The target was a de novo designed protein, a synthetic construct; the binder was a 76-residue minibinder.

Target sequence: TLQQDRSPDVINIHSLDEYHNIVSENILTVLWFWASDCGPCKEIEEPLKKMAEDFPNVVFAKVNAEENQKIVEKLNVKSLPTAIIAKGGKYLGHVVGADPDRLREKVQNIIANLEHHHHHH

Starting binder sequence: MIKIIFPEKNEKLEEFKKKLEKILKKIEKNPKDDDAYDELEEVFDEIFKEFPDYRIYGYLRVKGGRSIELRFYKKR

In silico complex, binder last:
């Protein structure tokens, strides 16, 4: 049953299975890694929500690194917060640290690059 | 201002601190220096290899020349 609410589009990933389900879609996805005792992780929460609103064709997802060590290892996450940017399971880039401006810029650049690939020259 | 915090003190960590300070100064000067971020993660790899009981845990704030803080924790 589909839910028709107007809530923020940041998805919580709780397991490797949920991760695989989300990345199996061929849609640009930002995977944000956090932990409860990570002070700077709190600094990016509001900017991340804003980005989800600004980029409705991009899936934004949160991954608790303490609960999902297998995903952390699979994606080679070395510090928190870190955002991994992927599409169809293919790594496209990442941003280290609490730097929402850099994350937004990286996402915009990746979208632009995907537009060039789509046009084929 | 750059602040690097380790959960313990020893000569090896002081060596890593000097490496990290050089790299973070590059990032402080130019927050879009992608090569400097690659260098930073390479040093993270070296640290975690030498100190495997450290957590994947640290953060970076570089906006507007503000302080940069990088903090390492032990697993527990």
């Amino acid at each position: 049953t589909l839910q028709q609410d107007r809530s923020p589009d940041v998805i919580n990933i709780h397991s490797l299975d949920e991760y695989h389900n989300i990345v199996s879609e061929n849609i640009l996805t930002v995977l944000w890694f956090w932990a409860s005792d990570c002070g700077p992780c709190k600094e990016i929460e509001e900017p991340l929500k804003k980005m989800a609103e600004d980029f409705p064709n991009v899936v934004f997802a949160k991954v608790n690194a303490e609960e999902n060590q297998k995903i952390v290892e699979k994606l080679n996450v070395k510090s928190l917060p870190t955002a991994i940017i992927a599409k169809g399971g293919k790594y496209l880039g990442h941003v280290v640290g609490a730097d929402p401006d850099r994350l937004r810029e990286k996402v915009q650049n990746i979208i632009a690059n995907l537009e060039h690939h789509h046009h084929h020259h | 201002m750059i602040k690097i915090i380790f959960p313990e003190k020893n000569e090896k960590l002081e060596e890593f601190k000097k490496k990290l300070e050089k790299i973070l100064k590059k990032i402080e000067k130019n927050p879009k220096d992608d090569d400097a971020y690659d260098e930073l993660e390479e040093v993270f790899d070296e640290i975690f290899k030498e100190f495997p009981d450290y957590r994947i845990y640290g953060y970076l704030r570089v906006k507007g020349g503000r302080s940069i803080e990088l903090r390492f924790y032990k697993k527990r």

Every structure and every outcome described here was computed, not measured, so all statements about binding are predictions.

The first mutant was Y37W + R55S, and by the model it was far less likely to bind than the starting design, which stayed the working design. Tyr37, on the binder's second helix, had lain against the target's Arg102, and Arg55, in a loop, had formed a salt bridge with the target's Asp37. The mutant's placement was too uncertain for new contacts to be read. Serine carries no charge to answer Asp37, which may have contributed, but the two mutations were not separated.

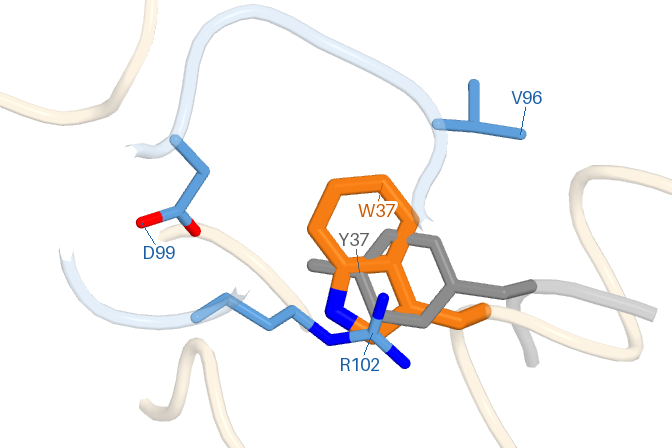
Close-up of Y37W, with the old side chain in gray, the new one in orange and the target's Val96, Asp99 and Arg102 in blue. Each close-up shows one of several predicted models, with close polar atoms joined by dashes; some don't hold up in repeat predictions, and the text doesn't count them.

The next mutant was F48W + K63A. Computed binding went up, and both mutations were carried into the working design. On helix 2, Trp48 rested on the target's Lys78 just as Phe48 had. In a loop, Lys63 had only grazed the target's Asp101, whereas Ala63 formed a backbone-to-backbone hydrogen bond with the target's Ala98. Binder residues Phe44 and Gly58 also gained contacts with Lys78, while Glu41 lost its contacts with the target's His94 and Val96. The small alanine may have let the loop sit closer, though the gain belongs to the pair.

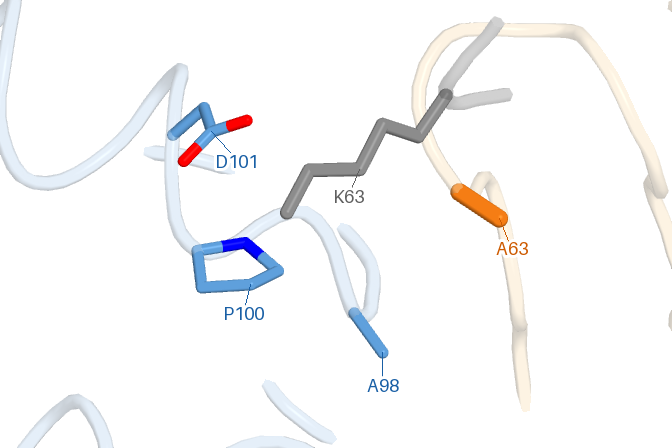
Close-up of K63A beside the target's Ala98, Pro100 and Asp101.

Then came K32N, a single mutation in the loop before helix 2. It was predicted to be advantageous, and Asn32 joined the working design. Lys32 had held a salt bridge with the target's Glu105; Asn32 made only light contact with Glu105 and Arg102. Losing a salt bridge would not by itself suggest a gain, so the contacts do not explain this result. One possible reason is that removing the lysine took a positive charge away from the target's positively charged Arg102.

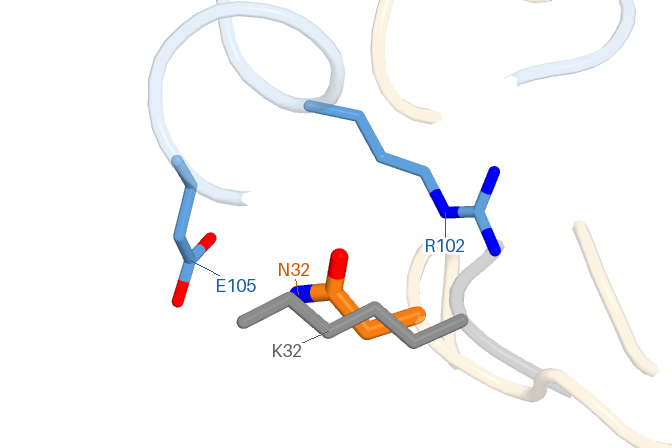
Close-up of K32N beside the target's Arg102 and Glu105.

The mutant E41D + G58P was predicted to be tolerated, with computed binding essentially unchanged, and the working design was kept as it was. On helix 2, Asp41 still lay against the target's Lys78, as Glu41 had; both side chains are negatively charged, which probably suits a lysine. In the loop before strand 2, Pro58 gave up a backbone hydrogen bond with Lys78, kept the one with the target's Leu80 and gained contact with the target's Ser79. Tyr57 of the binder lost its contact with Lys78. These gains and losses may have offset one another.

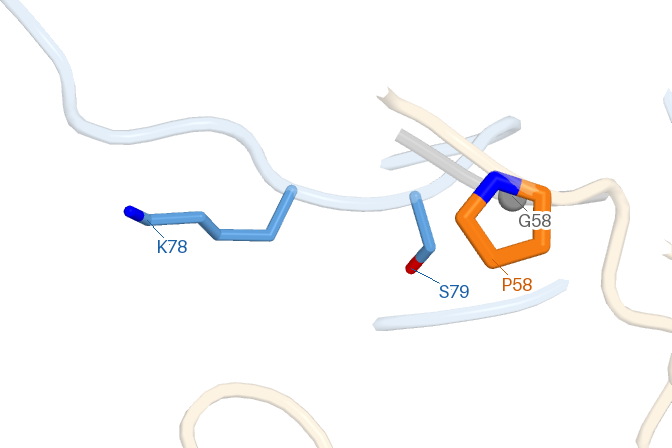
Close-up of G58P beside the target's Lys78 and Ser79.

L60V, on strand 2, was predicted to destabilize the complex severely, and the working design did not change. Leu60 had touched the target's Val96 and Gly97 and paired through its backbone with the target's Leu80 and Ala98. Val60 kept only the pairing with Ala98. The binder shifted in its predicted position, and its Tyr57 lost contact with the target's Ala65, Lys78 and Ser79. Valine is also hydrophobic, but smaller, so it may have filled this spot too poorly to hold the strand in place.

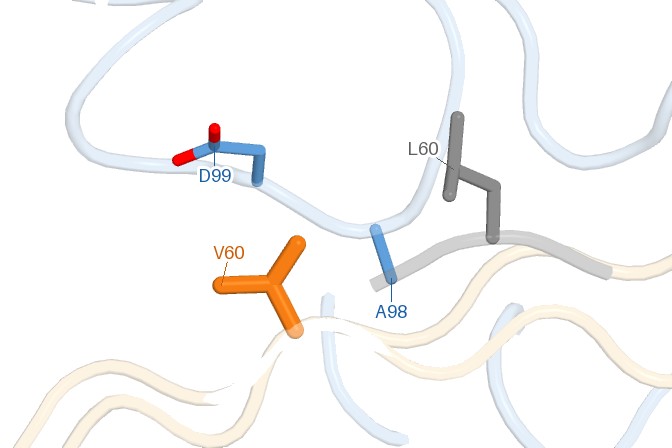
Close-up of L60V beside the target's Ala98 and Asp99, with the old binder laid onto the new pose.

Y37K returned to helix 2 with a single mutation, and it was predicted to diminish binding greatly; Tyr37 was retained. In the working design Tyr37 lay against both Val96 and Arg102 of the target. With Lys37, the model no longer settled on a dependable arrangement, so no replacement contacts can be described. Lysine lacks the aromatic ring and brings a positive charge toward Arg102, a likely source of repulsion.

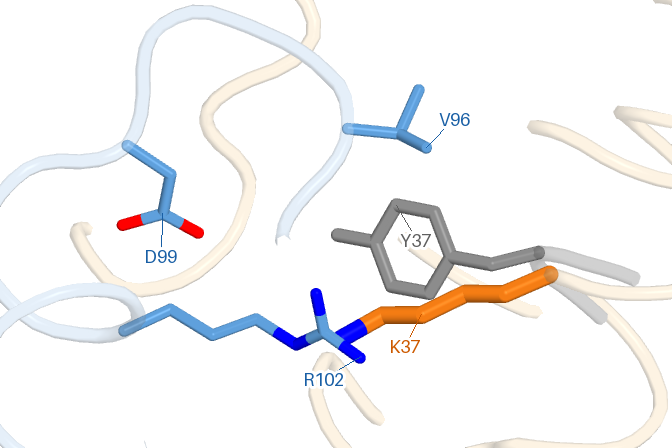
Close-up of Y37K near the target's Val96, Asp99 and Arg102, with the mutant laid onto the earlier design's pose.

I27L + K49E + G58P was tried next. By the model this mutant was more likely to bind, and all three mutations entered the working design. Residue 27, on helix 1, and residue 49, on helix 2, had no steady contact with the target before or after. Pro58 again touched the target's Ser79 and kept its backbone hydrogen bond with Leu80, while the one with Lys78 was lost. Tyr57 and Val62 of the binder each lost a contact, with Lys78 and Asp99 respectively. The contacts do not show where the gain came from, and G58P had brought no clear change when paired with E41D.

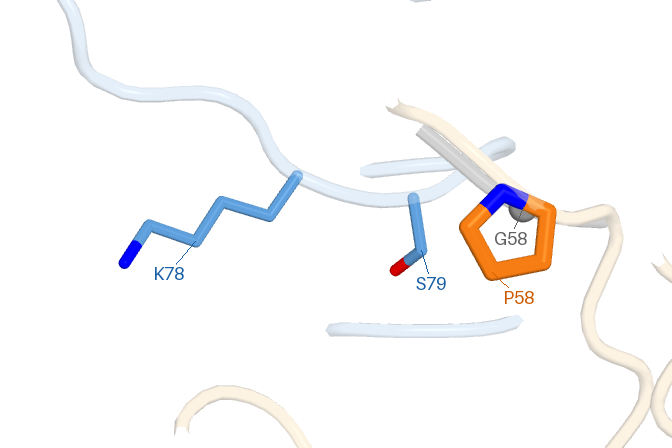
Close-up of G58P beside the target's Lys78 and Ser79, in the mutant that also carried I27L and K49E.

With R55V + Y59I, computed binding went down sharply, and neither mutation was kept. Arg55 had formed its salt bridge with the target's Asp37. Tyr59, on strand 2, had nestled among the target's Ala35, Asp37, Cys38, Pro40 and Leu80, with a hydrogen bond to Asp37. No trustworthy pose remained to show what Val55 and Ile59 did instead. Neither new side chain can hydrogen-bond or pair with a charge, so Asp37 probably lost both of its polar partners.

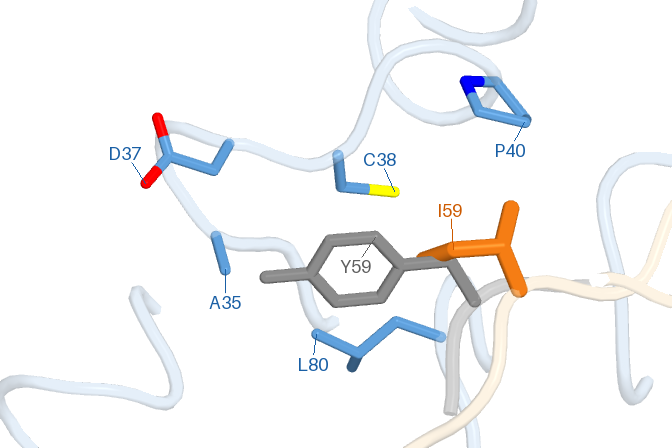
Close-up of Y59I near the target's Ala35, Asp37, Cys38, Pro40 and Leu80.

N32H + L60M + R61Y was predicted to be highly damaging, leaving the working design untouched. Asn32 had by then gained a hydrogen bond to the target's Arg102, Leu60 held its place by Val96 and Gly97, and Arg61, on strand 2, rested on the target's Pro40 and made a salt bridge with Glu43. The model gave no reliable view of the replacements. Tyrosine at 61 has no positive charge to offer Glu43, which may be part of the reason, but three mutations changed together.

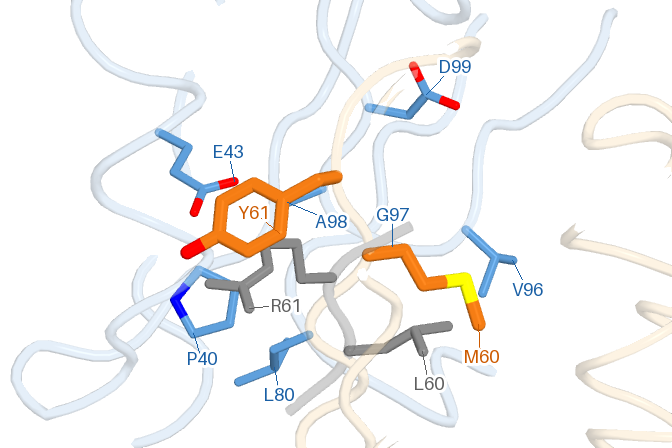
Close-up of L60M and R61Y near the target's Pro40, Glu43, Leu80, Val96, Gly97, Ala98 and Asp99, with the mutant laid onto the earlier design's pose.

The mutant Y59H + L60F + A63L was predicted to destabilize the complex strongly, and the working design stood. His59 reached the target's Pro40 and Glu43, with a hydrogen bond to Glu43, but gave up Tyr59's contacts with Ala35, Asp37, Cys38 and Leu80. Phe60 still touched Val96 and Gly97, and added Asp99, yet its backbone pairing with Leu80 and Ala98 was gone. Leu63 lost the backbone hydrogen bond with Ala98. The bulkier side chains at 60 and 63 may have pushed the strand out of register with the target, though their shares cannot be separated.

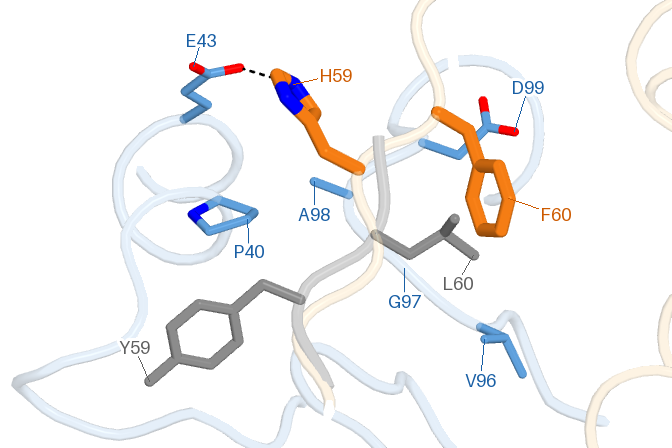
Close-up of Y59H and L60F beside the target's Pro40, Glu43, Val96, Gly97, Ala98 and Asp99, with the old binder laid onto the new pose.

Y37F, a single mutation, was less likely to bind, by the model; the drop was plain but not among the large ones. The working design kept Tyr37. Phe37 touched the same two target residues, Val96 and Arg102, so the listed contacts do not explain the loss. The only chemical difference is the missing hydroxyl, which suggests that this polar group was useful here.

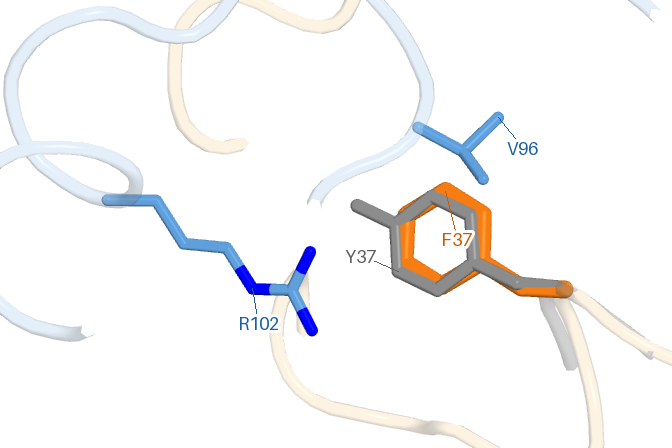
Close-up of Y37F beside the target's Val96 and Arg102.

E41Y + Y57Q + P58I was predicted to diminish binding heavily, and none of the three was adopted. Glu41 had lain against the target's Lys78, Tyr57 against Ala65, Ser79 and Leu80, and Pro58 against Ser79, with its backbone bonded to Leu80. The new contacts could not be read with any confidence. Tyr41 lacks the negative charge that faced Lys78, and Gln57 lacks an aromatic ring; either could have hurt.

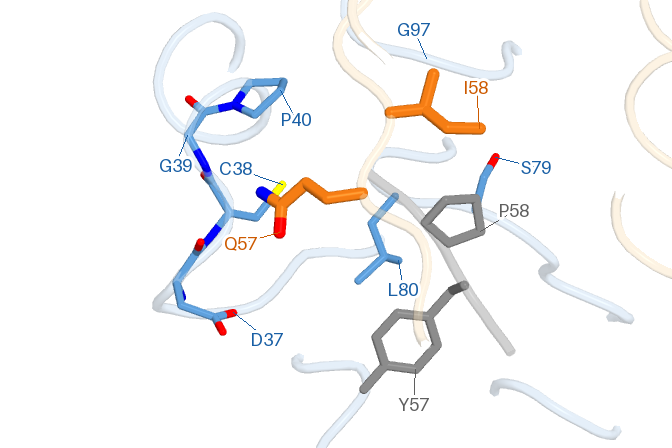
Close-up of Y57Q and P58I near the target's Asp37, Cys38, Gly39, Pro40, Ser79, Leu80 and Gly97, with the mutant laid onto the earlier design's pose.

For R55N + L60Q + R76L, computed binding fell far below that of the working design, which was retained. Before the change, Arg55 paired with the target's Asp37, Leu60 sat by Val96 and Gly97, and Arg76, near the binder's end, made slight contact with Asp37. The mutant's pose was too uncertain to interpret. Two positive charges near Asp37 had been removed and a polar side chain placed at a hydrophobic spot, each a plausible cost.

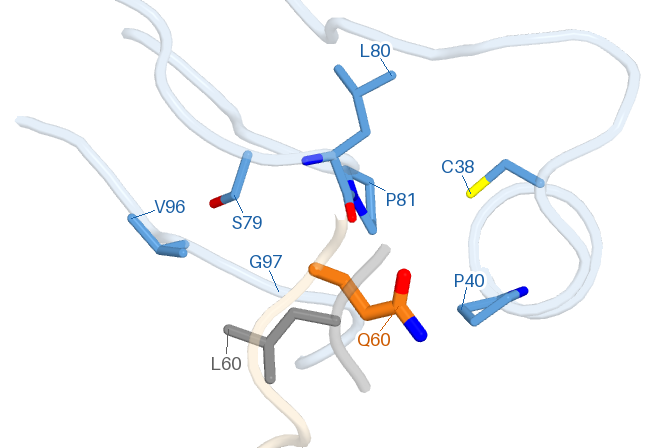
Close-up of L60Q near the target's Cys38, Pro40, Ser79, Leu80, Pro81, Val96 and Gly97.

P31F, in the loop before helix 2, was predicted to be severely damaging, so Pro31 stayed. The backbone of residue 31 kept its hydrogen bond to the target's Arg102, and the Phe31 side chain even added contact with that arginine. The contacts therefore do not explain the loss; an extra touch on the target was no guarantee of a better prediction.

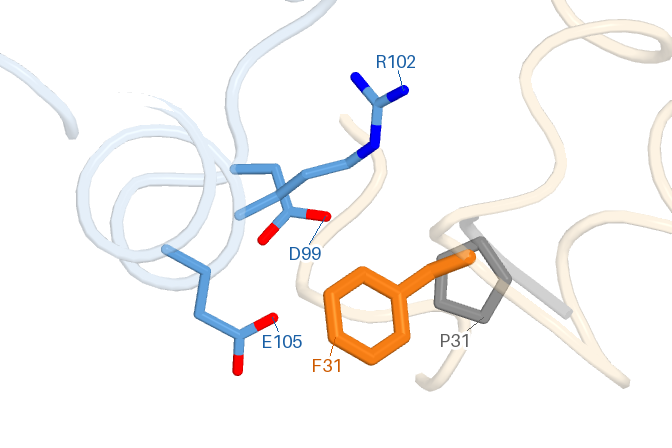
Close-up of P31F beside the target's Asp99, Arg102 and Glu105.

L60D + V62N was far less likely to bind, by the model, and the working design was unchanged. Leu60 had its usual place by Val96 and Gly97, and Val62, in the loop after strand 2, shared a backbone hydrogen bond with the target's Ala98. Neither replacement had a dependable position. Aspartate puts a negative charge where a hydrophobic side chain had been, a probable penalty, although V62N was not tested apart from it.

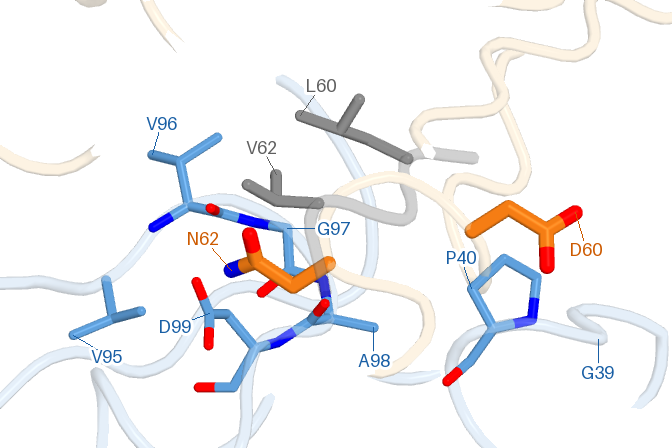
Close-up of L60D and V62N near the target's Gly39, Pro40, Val95, Val96, Gly97, Ala98 and Asp99, with the mutant laid onto the earlier design's pose.

F44S, on helix 2, was predicted to destabilize the complex by a wide margin, and Phe44 was kept. Phe44 had lain against the target's Lys78; Ser44 made no lasting contact with the target. Serine is small and polar, so it probably could not cover the long lysine side chain as the aromatic ring had.

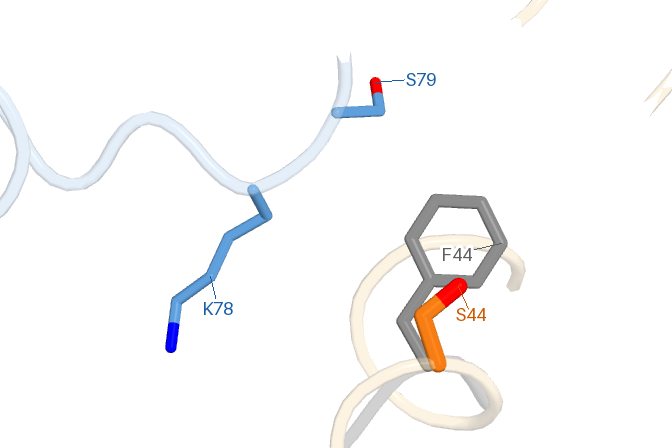
Close-up of F44S beside the target's Lys78 and Ser79.

D45S + Y59W + R76K was also predicted to be strongly damaging, and the working design was left alone. Asp45, on helix 2, had a salt bridge with the target's Lys78; Ser45 kept only a hydrogen bond. Trp59 still touched Asp37, Cys38 and Pro40 but lost Ala35, Leu80 and the hydrogen bond to Asp37. Lys76 no longer touched the target, Phe44 lost its contact with Lys78, and Arg55 gained a salt bridge with the target's Glu66. The weaker charge pairing at 45 and the lost polar contact at 59 may both have counted.

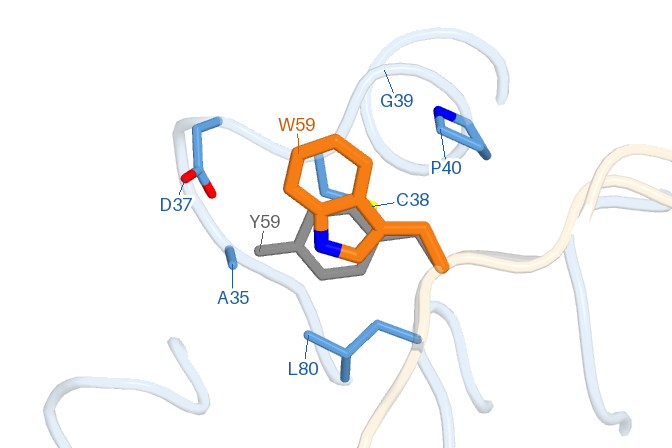
Close-up of Y59W beside the target's Ala35, Asp37, Cys38, Gly39, Pro40 and Leu80.

With E41Q + R61L, computed binding went down by a large amount, and neither mutation was accepted. Glu41 had faced the target's Lys78, and Arg61 had rested on Pro40 while pairing with Glu43. No firm contacts could be assigned to Gln41 or Leu61. Both mutations removed a charge that faced an opposite one on the target, which is the likeliest common cause.

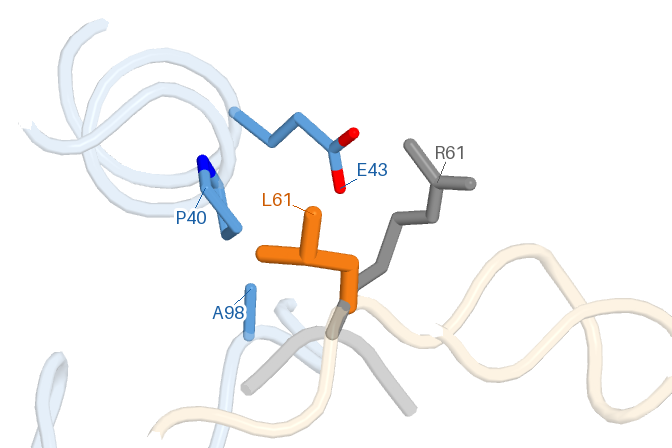
Close-up of R61L near the target's Pro40, Glu43 and Ala98, with the mutant laid onto the earlier design's pose.

The best design overall was therefore the working design carrying F48W, K63A, K32N, I27L, K49E and G58P. It was predicted to be far more likely to bind than the starting design.

Final binder sequence: MIKIIFPEKNEKLEEFKKKLEKILKKLEKNPNDDDAYDELEEVFDEIWEEFPDYRIYPYLRVAGGRSIELRFYKKR

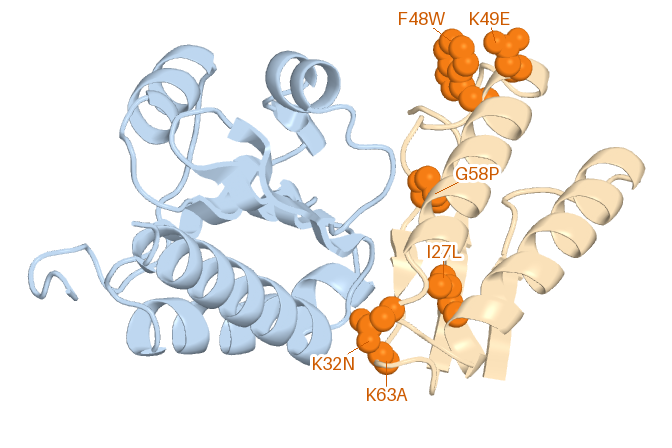
The whole final complex, with the target in pale blue, the binder in pale orange and the side chains that differ from the start as orange spheres.

What this target wanted from a binder, as far as the predictions go, was a hydrophobic strand edge framed by matched charges. At the center, position 60 favored leucine: valine alone was costly, and mutants carrying methionine, phenylalanine, glutamine or aspartate there also fared badly, though alongside other mutations. Its backbone paired with the target's Leu80 and Ala98, so changes that might disturb the strand are best avoided. Tyrosine was favored at 59, where it combined broad contact with a hydrogen bond to Asp37; isoleucine, histidine and tryptophan all appeared in losing combinations.

On helix 2, position 37 wanted an aromatic ring with a hydroxyl, since phenylalanine was worse and lysine much worse. Position 44 wanted a large aromatic side chain over Lys78, not a small polar one. Around them, the predictions favored negative charge at 41 and 45 facing Lys78, and arginine at 55 and 61 facing Asp37 and Glu43. Aspartate was tolerated at 41 alongside G58P, but the other evidence on these charged positions came from combined mutations and is less certain.

In the loops, asparagine suited position 32 better than lysine, and proline at 31 was worth keeping. Alanine at 63 and proline at 58 were part of improved designs, but their own shares remain unknown, as do those of Trp48, Leu27 and Glu49. The predictions argued most clearly against trimming or charging the hydrophobic center, removing charges that face opposite ones, and judging a mutation only by the contacts it adds.